# Shaping a minibinder for a sugar transporter subunit

The target is subunit IIA of a PTS lactose/cellobiose transporter from Enterobacterales. The site is helical, with a hydrophobic patch bordered by glutamates, histidines and other polar residues.

Target sequence: MTTATALDLEEIVLSIIVNAGEARSQSLQALSLAGEGNLVEARARLSAAELALREAHKTQTRLIEDEARGIHHPVSLLMIHAQDHLMNAITINDLVSIQIKKYA

Starting binder, 94 residues: SREALRRMSIEELLDYLEYLFRQIPEAQKRGPADSPEVRRLAEAALEVIRVLKEKAARDPDLRRVARVEIADLYAEYGGGNPSLAQQIMRELRQ

Folding the sequences together gives this model.
């Protein structure tokens, strides 16, 4: 159990970083497309960003559920770094979503 | 080529990977998000990742650092290609 948990933590870190980065990029591209008047593609990119955020959130949810059951995982700088990527991507996605509604 | 990539240092490979990732959003401005140019850039990036994995294979600490560096470069400079994101995760899991 502990060995499998250690491997899961590293994969969780990598998954969060990659998927948060995908969401950030898609959100920023959506904003650019909306500014150029291409709202159809802008909304498609926002949908792709939301899918990536769901992927990143799935792995974080497992950690939260473990803590609720009293299983505490060590906090590492790498996990904090991954959380920074995720929070930035969520914030950027939220801001872009608001801006794209203005173009509607 | 793979042979040319194997002659490069890890630092040079990471620099080249960053360059390739930066080209993906630029190519996406010129055409469809999944254009042939984007696919060629994605394949080139995956080859660099595979060589990075080969070079780091025997050193667990180096392997861990390389994997985080690859993920960071994608998150910061790449993106906009869900298929590539999935393929990167497949490579990093190996």
């Amino acid at each position: 159990m502990t060995t499998a948990t250690a491997l899961d933590l590293e994969e969780i870190v990598l998954s969060i970083i990659v998927n948060a980065g995908e969401a950030r990029s898609q959100s920023l591209q959506a904003l650019s497309l909306a500014g150029e008047g291409n709202l159809v593609e802008a909304r498609a990119r926002l949908s792709a960003a939301e899918l990536a955020l769901r992927e990143a959130h799935k792995t974080q949810t497992r950690l939260i559920e473990d803590e609720a059951r009293g299983i505490h995982h060590p906090v590492s700088l790498l996990m904090i770094h991954a959380q920074d990527h995720l929070m930035n991507a969520i914030t950027i996605n939220d801001l872009v979503s608001i801006q794209i509604k203005k173009y509607a | 080529s793979r042979e040319a990539l194997r002659r490069m240092s890890i630092e040079e490979l990471l620099d080249y990977l960053e360059y390739l990732f930066r080209q993906i959003p630029e190519a996406q401005k010129r055409g469809p998000a999944d254009s042939p140019e984007v696919r060629r850039l994605a394949e080139a990036a995956l080859e660099v990742i595979r060589v990075l994995k080969e070079k780091a294979a025997r050193d667990p600490d180096l392997r861990r650092v390389a994997r985080v560096e690859i993920a960071d470069l994608y998150a910061e400079y790449g993106g906009g290609n869900p298929s590539l994101a999935q393929q990167i995760m497949r490579e990093l899991r190996q």

All structures and binding effects here, however plausible, are computed rather than measured. Each candidate carries mutations in the binder and is compared with the baseline, the best design so far.

## Helix 4 and its neighbouring loops

Binder Val68, on helix 4, packs against target Leu78, while Ala33, in a loop, grazes target Arg45. Do Ala33Ser and Val68Leu strengthen predicted binding?

Prediction: No, binding gets much weaker, and no reliable pose emerges. Leucine may crowd a space that suits valine, though the serine could also contribute.

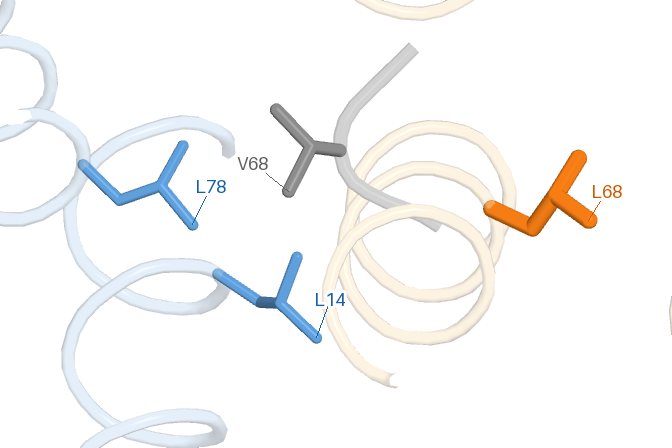
Val68Leu is laid onto the baseline pose near target Leu14 and Leu78, with the old side chain gray, the new one orange and target residues blue. In every panel, a dashed line is a polar contact in that particular model; the text goes by what most predictions agree on, which may be fewer bonds.

Ala75 packs against target Ile17. In the following loop, Gly78 has no lasting contact and Gly80 hydrogen-bonds through its backbone to target Glu22. Would Ala75Leu, Gly78Leu and Gly80Trp make a stronger or a weaker candidate in the model?

Prediction: Far weaker, it seems. The binder finds no convincing placement. All three mutations add bulk, which probably keeps the helix and loop from lying close to the target.

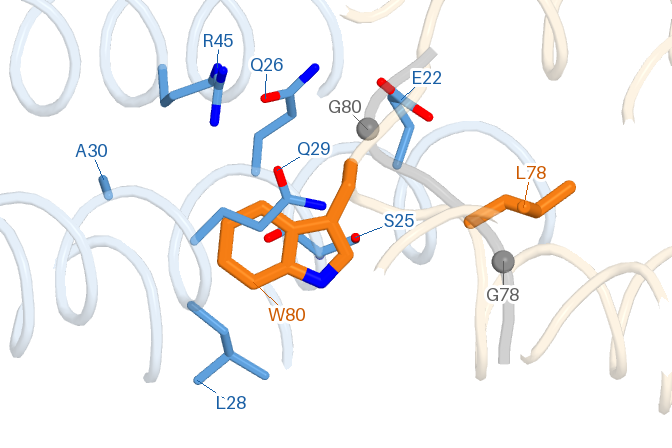
Gly80Trp and Gly78Leu are overlaid on the baseline pose near target Glu22, Ser25, Gln26 and Gln29.

Arg64 rests against target Glu10, Glu76 brushes target Arg24, and Leu92, on helix 5, packs on target Leu14. Would the Arg64Lys, Glu76Pro, Leu92Met variant be preferred over the baseline?

Prediction: No, the baseline is expected to bind far better, and the variant's pose is uncertain. Proline is the likeliest suspect, since it lacks the backbone NH that a helix uses for hydrogen bonding.

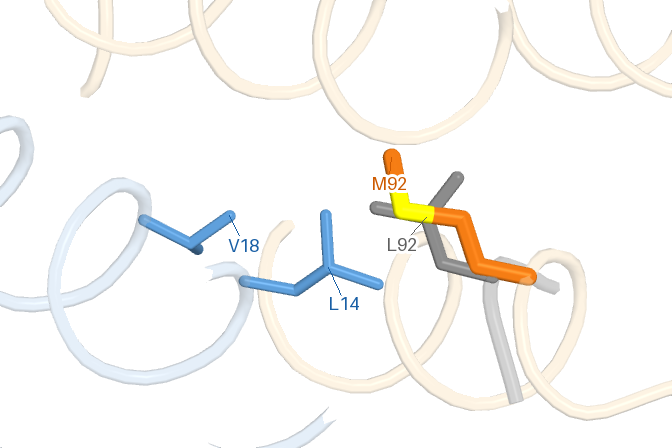
Leu92Met is shown beside target Leu14 and Val18.

Loop residue Gly79 skims target Glu22, Ser25 and Gln29, while Arg93 packs on target Glu11 and forms a salt bridge with it. Is the Gly79Ala, Arg93Glu variant an improvement?

Prediction: No, it is a large step backward, with no dependable pose. Glutamate would face a like charge on the target, and alanine may restrict the loop's turn.

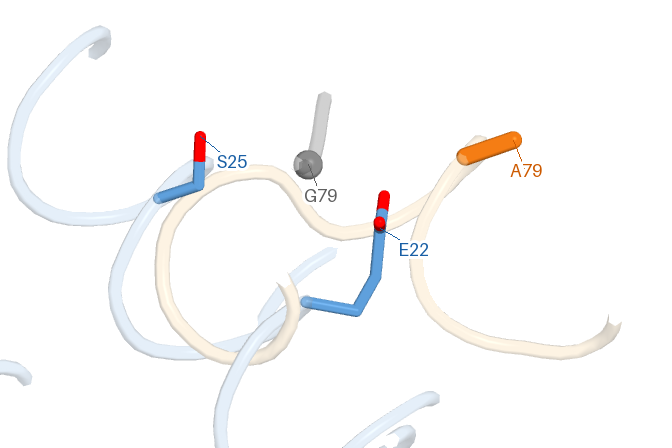
Gly79Ala is laid onto the baseline pose near target Glu22 and Ser25.

Val68 packs on target Leu78, Gly78 has no settled partner, and Ala85 lightly touches target Val18 and Glu22. True or false: with Val68Phe, Gly78Leu and Ala85Leu, the modelled binder no longer binds as well as the baseline.

Prediction: True, it binds less well. Phe68 keeps the Leu78 contact, the binder's new Leu78 grazes target Gly21 and Ser25, and Leu85 packs on Val18 and Glu22. However, binder Met89 and Leu92 lose target Leu14, and Asn81 loses its backbone bond to Glu22. The added bulk may prop helix 5 away from the surface.

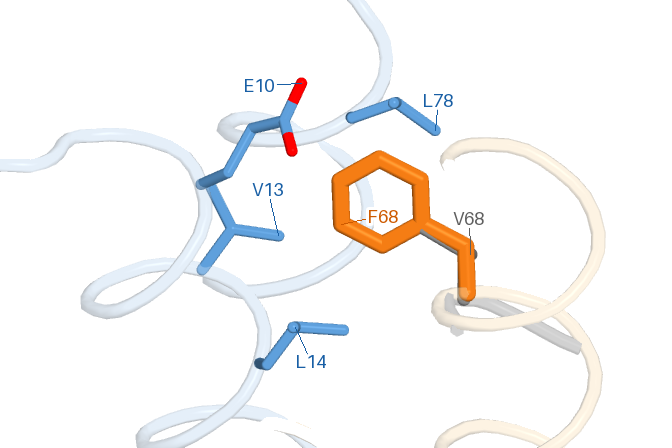
Val68Phe is shown with target Glu10, Val13, Leu14 and Leu78.

## The hydrophobic patch and its acidic rim

Tyr74 packs on target Val18 and hydrogen-bonds to Glu22. Met89 covers target Leu14, Ser15 and Val18, and Arg93 pairs with Glu11. Do Tyr74Phe, Met89Ser and Arg93Gln strengthen predicted binding?

Prediction: No, binding gets much weaker. Phe74 keeps Val18 but has no hydroxyl for Glu22, Ser89 hardly reaches Val18, and Gln93 only brushes Glu11. A new salt bridge from binder Arg63 to target Glu10 apparently cannot offset these losses.

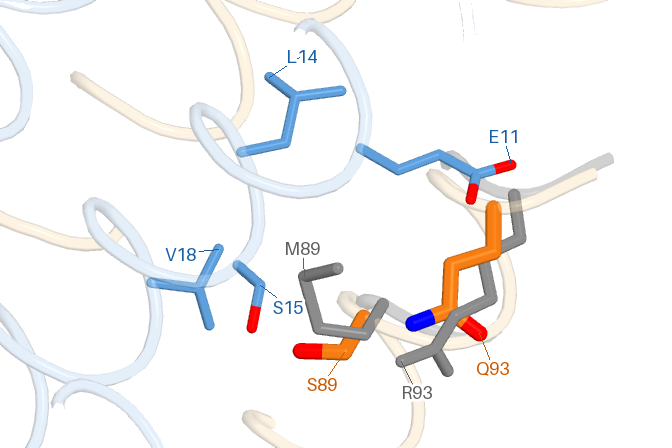
Met89Ser and Arg93Gln are shown with target Glu11, Leu14, Ser15 and Val18.

Gln28, on helix 2, hydrogen-bonds to target Gln29. Arg67 packs on target Glu10 and Leu14 and forms a salt bridge with Glu10, and Asn81's backbone bonds to Glu22. Would Gln28Glu, Arg67Ile and Asn81Leu make a stronger or a weaker candidate?

Prediction: Much weaker, it seems. Leu81 retains the backbone bond and Ile67 still meets Leu14, but Glu28 merely grazes Gln29. Binder Arg63 picks up Glu10 and Arg64 packs on target Leu78. Losing the charge at 67 and the hydrogen bond at 28 plausibly outweighs those gains.

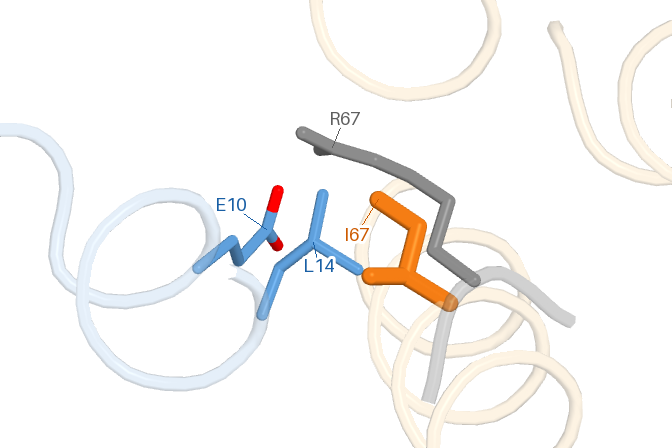
Arg67Ile is shown beside target Glu10 and Leu14.

Ala71 packs against target Ile17, Glu76 brushes target Arg24, and Gly78 lacks a stable contact. Would the Ala71Glu, Glu76Asp, Gly78Asn variant be preferred over the baseline?

Prediction: No, the baseline is expected to bind far better, and no trustworthy pose appears. Glu71 probably pushes a larger, charged group into the hydrophobic patch, where it would have to shed water.

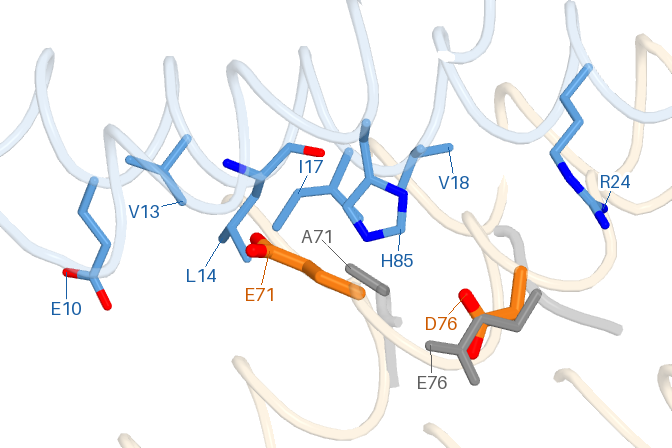
Ala71Glu and Glu76Asp are overlaid on the baseline pose near target Leu14, Ile17, Val18, Arg24 and His85.

Arg67 spans target Leu14 and Glu10, forming a salt bridge with the latter, and Glu76 just reaches target Arg24. Is the Arg67Lys, Glu76Asp variant an improvement?

Prediction: Yes, a computed improvement, and it becomes the baseline. Lys67 keeps the salt bridge and the Leu14 packing, while Asp76 lightly touches Arg24 and His85. The contacts change too little to explain the gain. Asp76 does now look an unlikely culprit in the previous candidate.

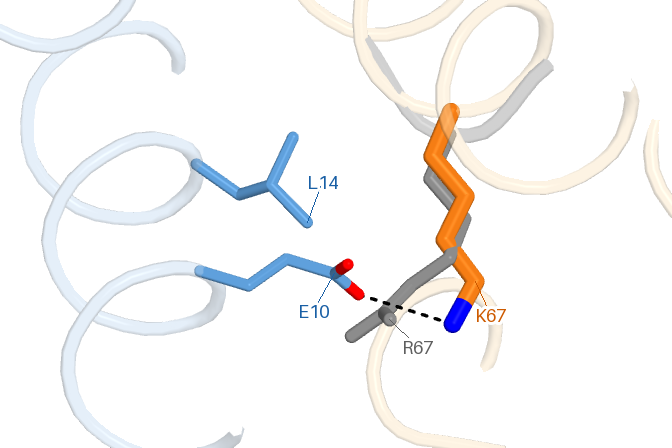
Arg67Lys is shown beside target Glu10 and Leu14.

## Helix 2 and the edges of the patch

Ala33 grazes target Arg45, and Gly80's backbone bonds to target Glu22. True or false: with Ala33Tyr and Gly80Arg, the modelled binder no longer binds as well as the baseline.

Prediction: True, it binds far less well. Tyr33 hydrogen-bonds to target Gln26 and packs on Arg45, but Arg80 loses the backbone bond and only skims Glu22, Ser25, Gln26 and Gln29. The loop may depend on glycine's small size and backbone freedom.

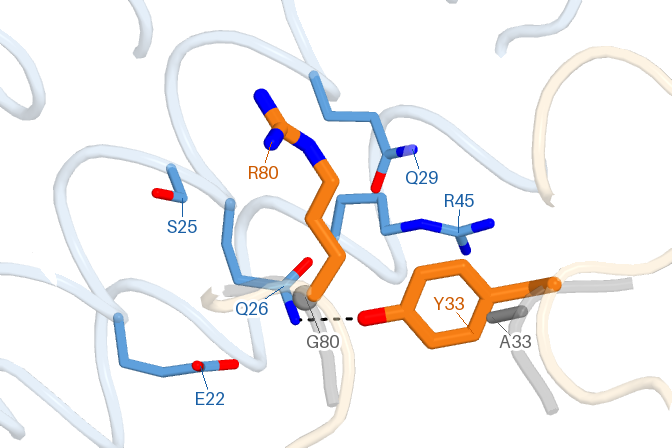
Gly80Arg and Ala33Tyr are shown with target Glu22, Ser25, Gln26, Gln29 and Arg45.

Pro25, on helix 2, has no regular partner, and Met89 covers target Leu14, Ser15 and Val18. Do Pro25Lys and Met89Ile strengthen predicted binding?

Prediction: No, binding stays about the same, so neither is kept. Lys25 brushes target Ser25 and Gln29, and Ile89 holds Ser15 and Val18 but not Leu14. Binder Asp76 gains a salt bridge to target Arg24 and Gln86 a hydrogen bond to Asn19, while Gln28 loses its bond to Gln29 and Ala75 its packing on Ile17. These exchanges seem to cancel.

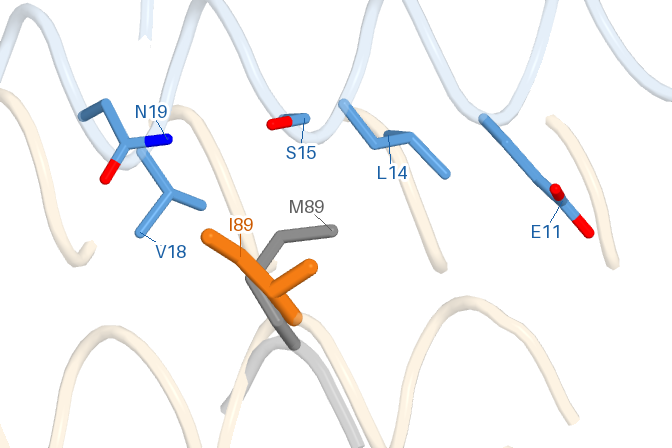
Met89Ile is shown with target Leu14, Ser15, Val18 and Asn19.

Gln28 hydrogen-bonds to target Gln29, whereas Arg2, on helix 1, and Gly31, in a loop, make no sustained contact. Would Arg2Leu, Gln28Thr and Gly31Gln make a stronger or a weaker candidate?

Prediction: Stronger, it seems, and all three join the baseline. Thr28 bonds through its backbone to target Arg45, and binder Lys29 gains a hydrogen bond to Ser32 and a salt bridge to Glu36. Leu2 and Gln31 remain without steady contacts. Helix 2 appears to settle more favorably, though no single mutation can be credited.

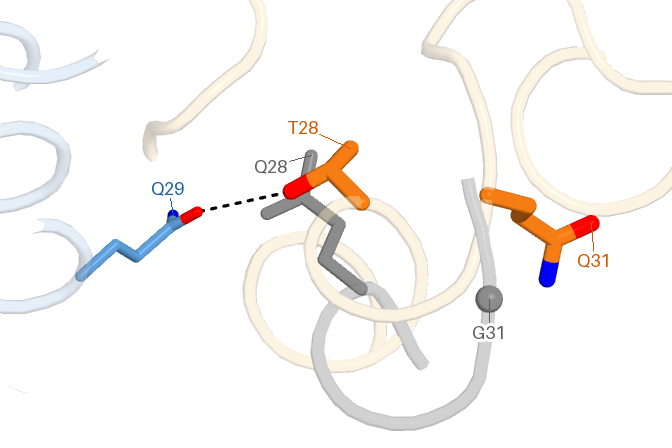
Gln28Thr and Gly31Gln are shown with target Gln29.

Val68 packs on target Leu78, and Tyr74 engages both target Val18 and Glu22. Would the Val68Tyr, Tyr74Arg variant be preferred over the baseline?

Prediction: No, the baseline is expected to bind far better. Tyr68 spreads over target Val13, Leu14 and Leu78, Arg74 forms a salt bridge with Glu22, and Ala75 gains packing on His85. Yet position 74 no longer covers Val18. That loss, or crowding at 68, may cost more than the new contacts supply.

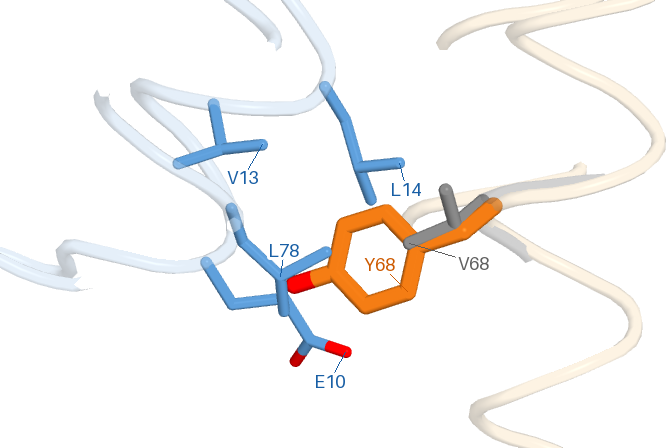
Val68Tyr is shown with target Glu10, Val13, Leu14 and Leu78.

Pro25 now grazes target Ser25 and Gln29, Lys67 spans Glu10 and Leu14, and Met89 covers Leu14, Ser15 and Val18. Is the Pro25Leu, Lys67Leu, Met89Phe variant an improvement?

Prediction: No, it is a large step backward. Leu25 packs on target Gln29 and Arg64 gains Leu78, but Leu67 keeps only Leu14 and Phe89 gives up Val18. Binder Lys29 loses its bonds to Ser32 and Glu36, and Ala75 leaves Ile17. As with Ile67, hydrophobic packing seems a poor substitute for the salt bridge to Glu10.

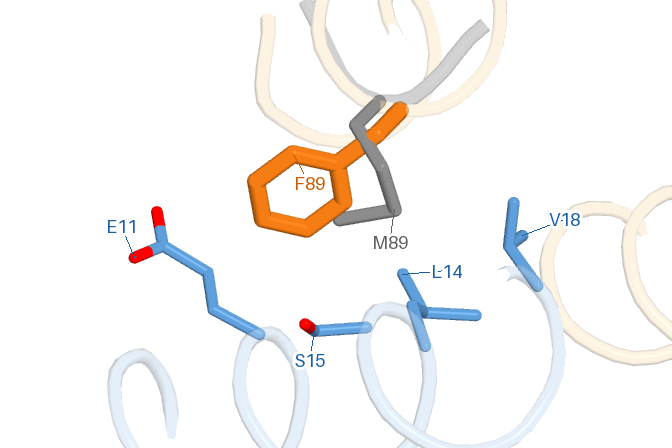
Met89Phe is shown with target Glu11, Leu14, Ser15 and Val18.

## Along helices 4 and 5

Ala71 packs on target Ile17, Gly80's backbone now bonds to both Glu22 and Ser25, and Arg93 pairs with Glu11. True or false: with Ala71Glu, Gly80Arg and Arg93Tyr, the modelled binder no longer binds as well as the baseline.

Prediction: True, it binds far less well and has no credible pose. Both candidates carrying Glu71 lose their placement, which suggests that charge or bulk is unwelcome against Ile17. Replacing the loop glycine and the charge at 93 probably adds to the harm.

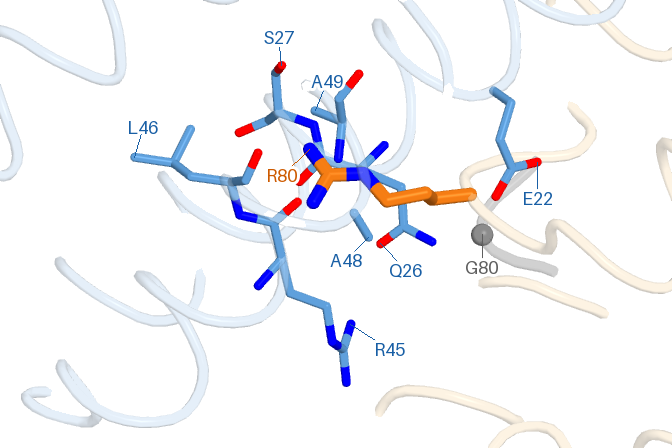
Gly80Arg is laid onto the baseline pose near target Glu22, Gln26 and Arg45.

Lys53, on helix 3, has no persistent target contact, and Met89 covers target Leu14, Ser15 and Val18. Do Lys53Val and Met89Ile strengthen predicted binding?

Prediction: No, binding stays about the same, and the baseline stands. Val53 likewise finds no partner. Ile89 again packs on Ser15 and Val18, and binder Gln86 again bonds to target Asn19, perhaps compensating for the lost Leu14 contact.

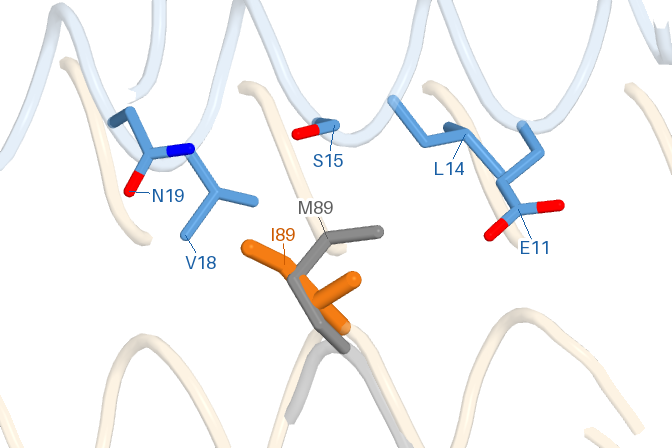
Met89Ile is shown with target Glu11, Leu14, Ser15, Val18 and Asn19.

Asp72 hydrogen-bonds to target His81 and His85 and packs on His81, while Pro25 skims Ser25 and Gln29. Would Pro25Gly and Asp72Pro make a stronger or a weaker candidate?

Prediction: Far weaker, it seems, with no well-defined pose. Proline removes the carboxylate that serves both histidines and probably distorts helix 4. Glycine could also loosen helix 2.

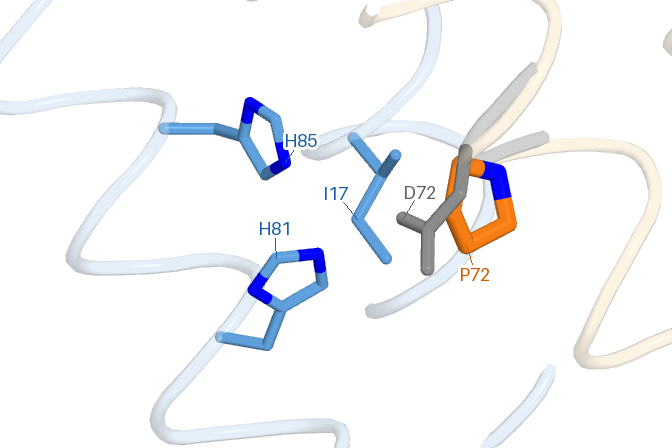
Asp72Pro is shown with target Ile17, His81 and His85.

Gly78's backbone now bonds to target Ser25, Pro82 packs on Glu22, and Met89 covers Leu14, Ser15 and Val18. Would the Gly78His, Pro82His, Met89Asp variant be preferred over the baseline?

Prediction: No, the baseline is expected to bind far better, despite many new contacts. His78 packs and hydrogen-bonds around target Gly21, Glu22 and Ser25, His82 reaches Glu22 and Leu51, and Asp89 bonds to Ser15 and Asn19. However, position 89 abandons Leu14 and Val18, binder Lys29 loses its bonds to Ser32 and Glu36, and Asp76 loses a backbone bond to Arg24. A charge beside the hydrophobic patch is a likely cost.

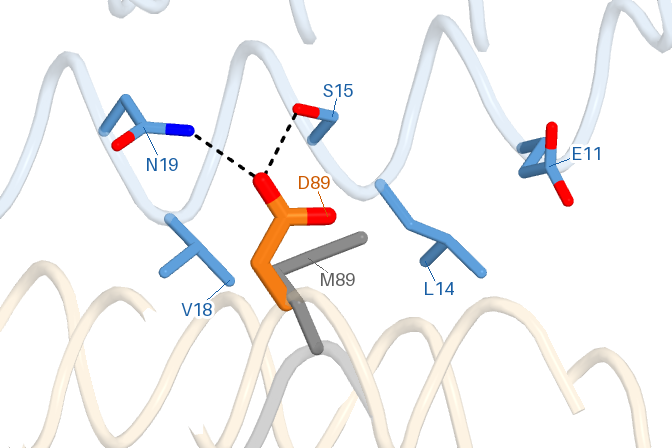
Met89Asp is shown with target Leu14, Ser15, Val18 and Asn19.

Binder Lys29 packs on target Gln29 and Leu33 and bonds to Ser32 and Glu36. Pro82 rests on target Glu22, and Met89 covers Leu14, Ser15 and Val18. Is the Lys29His, Pro82Arg, Met89Ile variant an improvement?

Prediction: No, it is on par in the model and is not adopted. His29 keeps Leu33 and hydrogen-bonds to Glu36. Arg82 makes a backbone bond to Glu22 and a salt bridge to target Glu55, and Ile89 holds Ser15 and Val18. Gains and losses appear balanced.

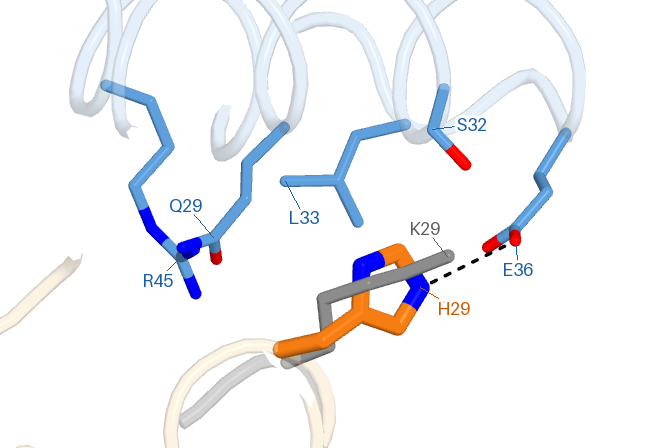
Lys29His is shown with target Gln29, Ser32, Leu33, Glu36 and Arg45.

## What the target wants

The best design carries Arg2Leu, Gln28Thr, Gly31Gln, Arg67Lys and Glu76Asp. It is predicted to bind better than the starting design, with a confidently modelled interface.

Final sequence: SLEALRRMSIEELLDYLEYLFRQIPEATKRQPADSPEVRRLAEAALEVIRVLKEKAARDPDLRRVAKVEIADLYADYGGGNPSLAQQIMRELRQ

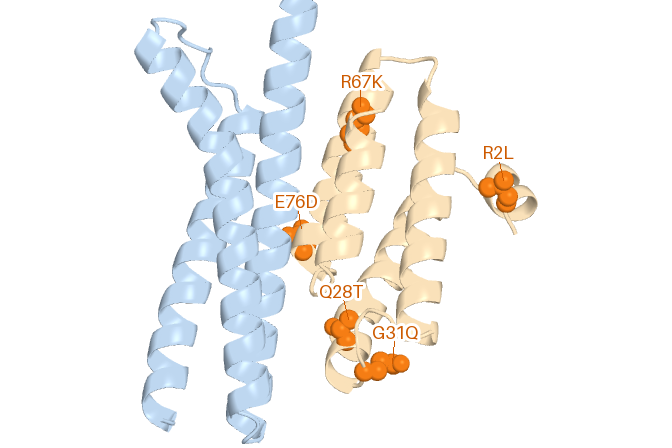
The final complex shows the target in pale blue, the binder in pale orange and the side chains that differ from the start as orange spheres.

Because mutations come in groups, the lessons for single positions are inferences. The predictions favor a close hydrophobic fit, with binder Ala71 and Ala75 against target Ile17, Val68 against Leu78, and Leu92 against Leu14. Position 89 suits methionine or isoleucine, either of which covers target Val18. Tyr74 combines a ring for Val18 with a hydroxyl for Glu22.

Around that patch, they favor complementary polar groups: binder Lys67 for target Glu10, Arg93 for Glu11, and Asp72 for His81 and His85. On helix 2, Thr28's backbone meets target Arg45 and Lys29 reaches Ser32 and Glu36, although histidine appears tolerated at 29. The loop does best with glycines at 78 to 80, lying close enough for backbone bonds to target Glu22 and Ser25.

The predictions argue against bulk at 68, 71, 75 or in the glycine loop, proline in helix 4, acidic residues at 71 or 89, and removing the positive charge at 67 or 93. Extra contacts seldom seem to repay the disruption of those already holding the binder in place.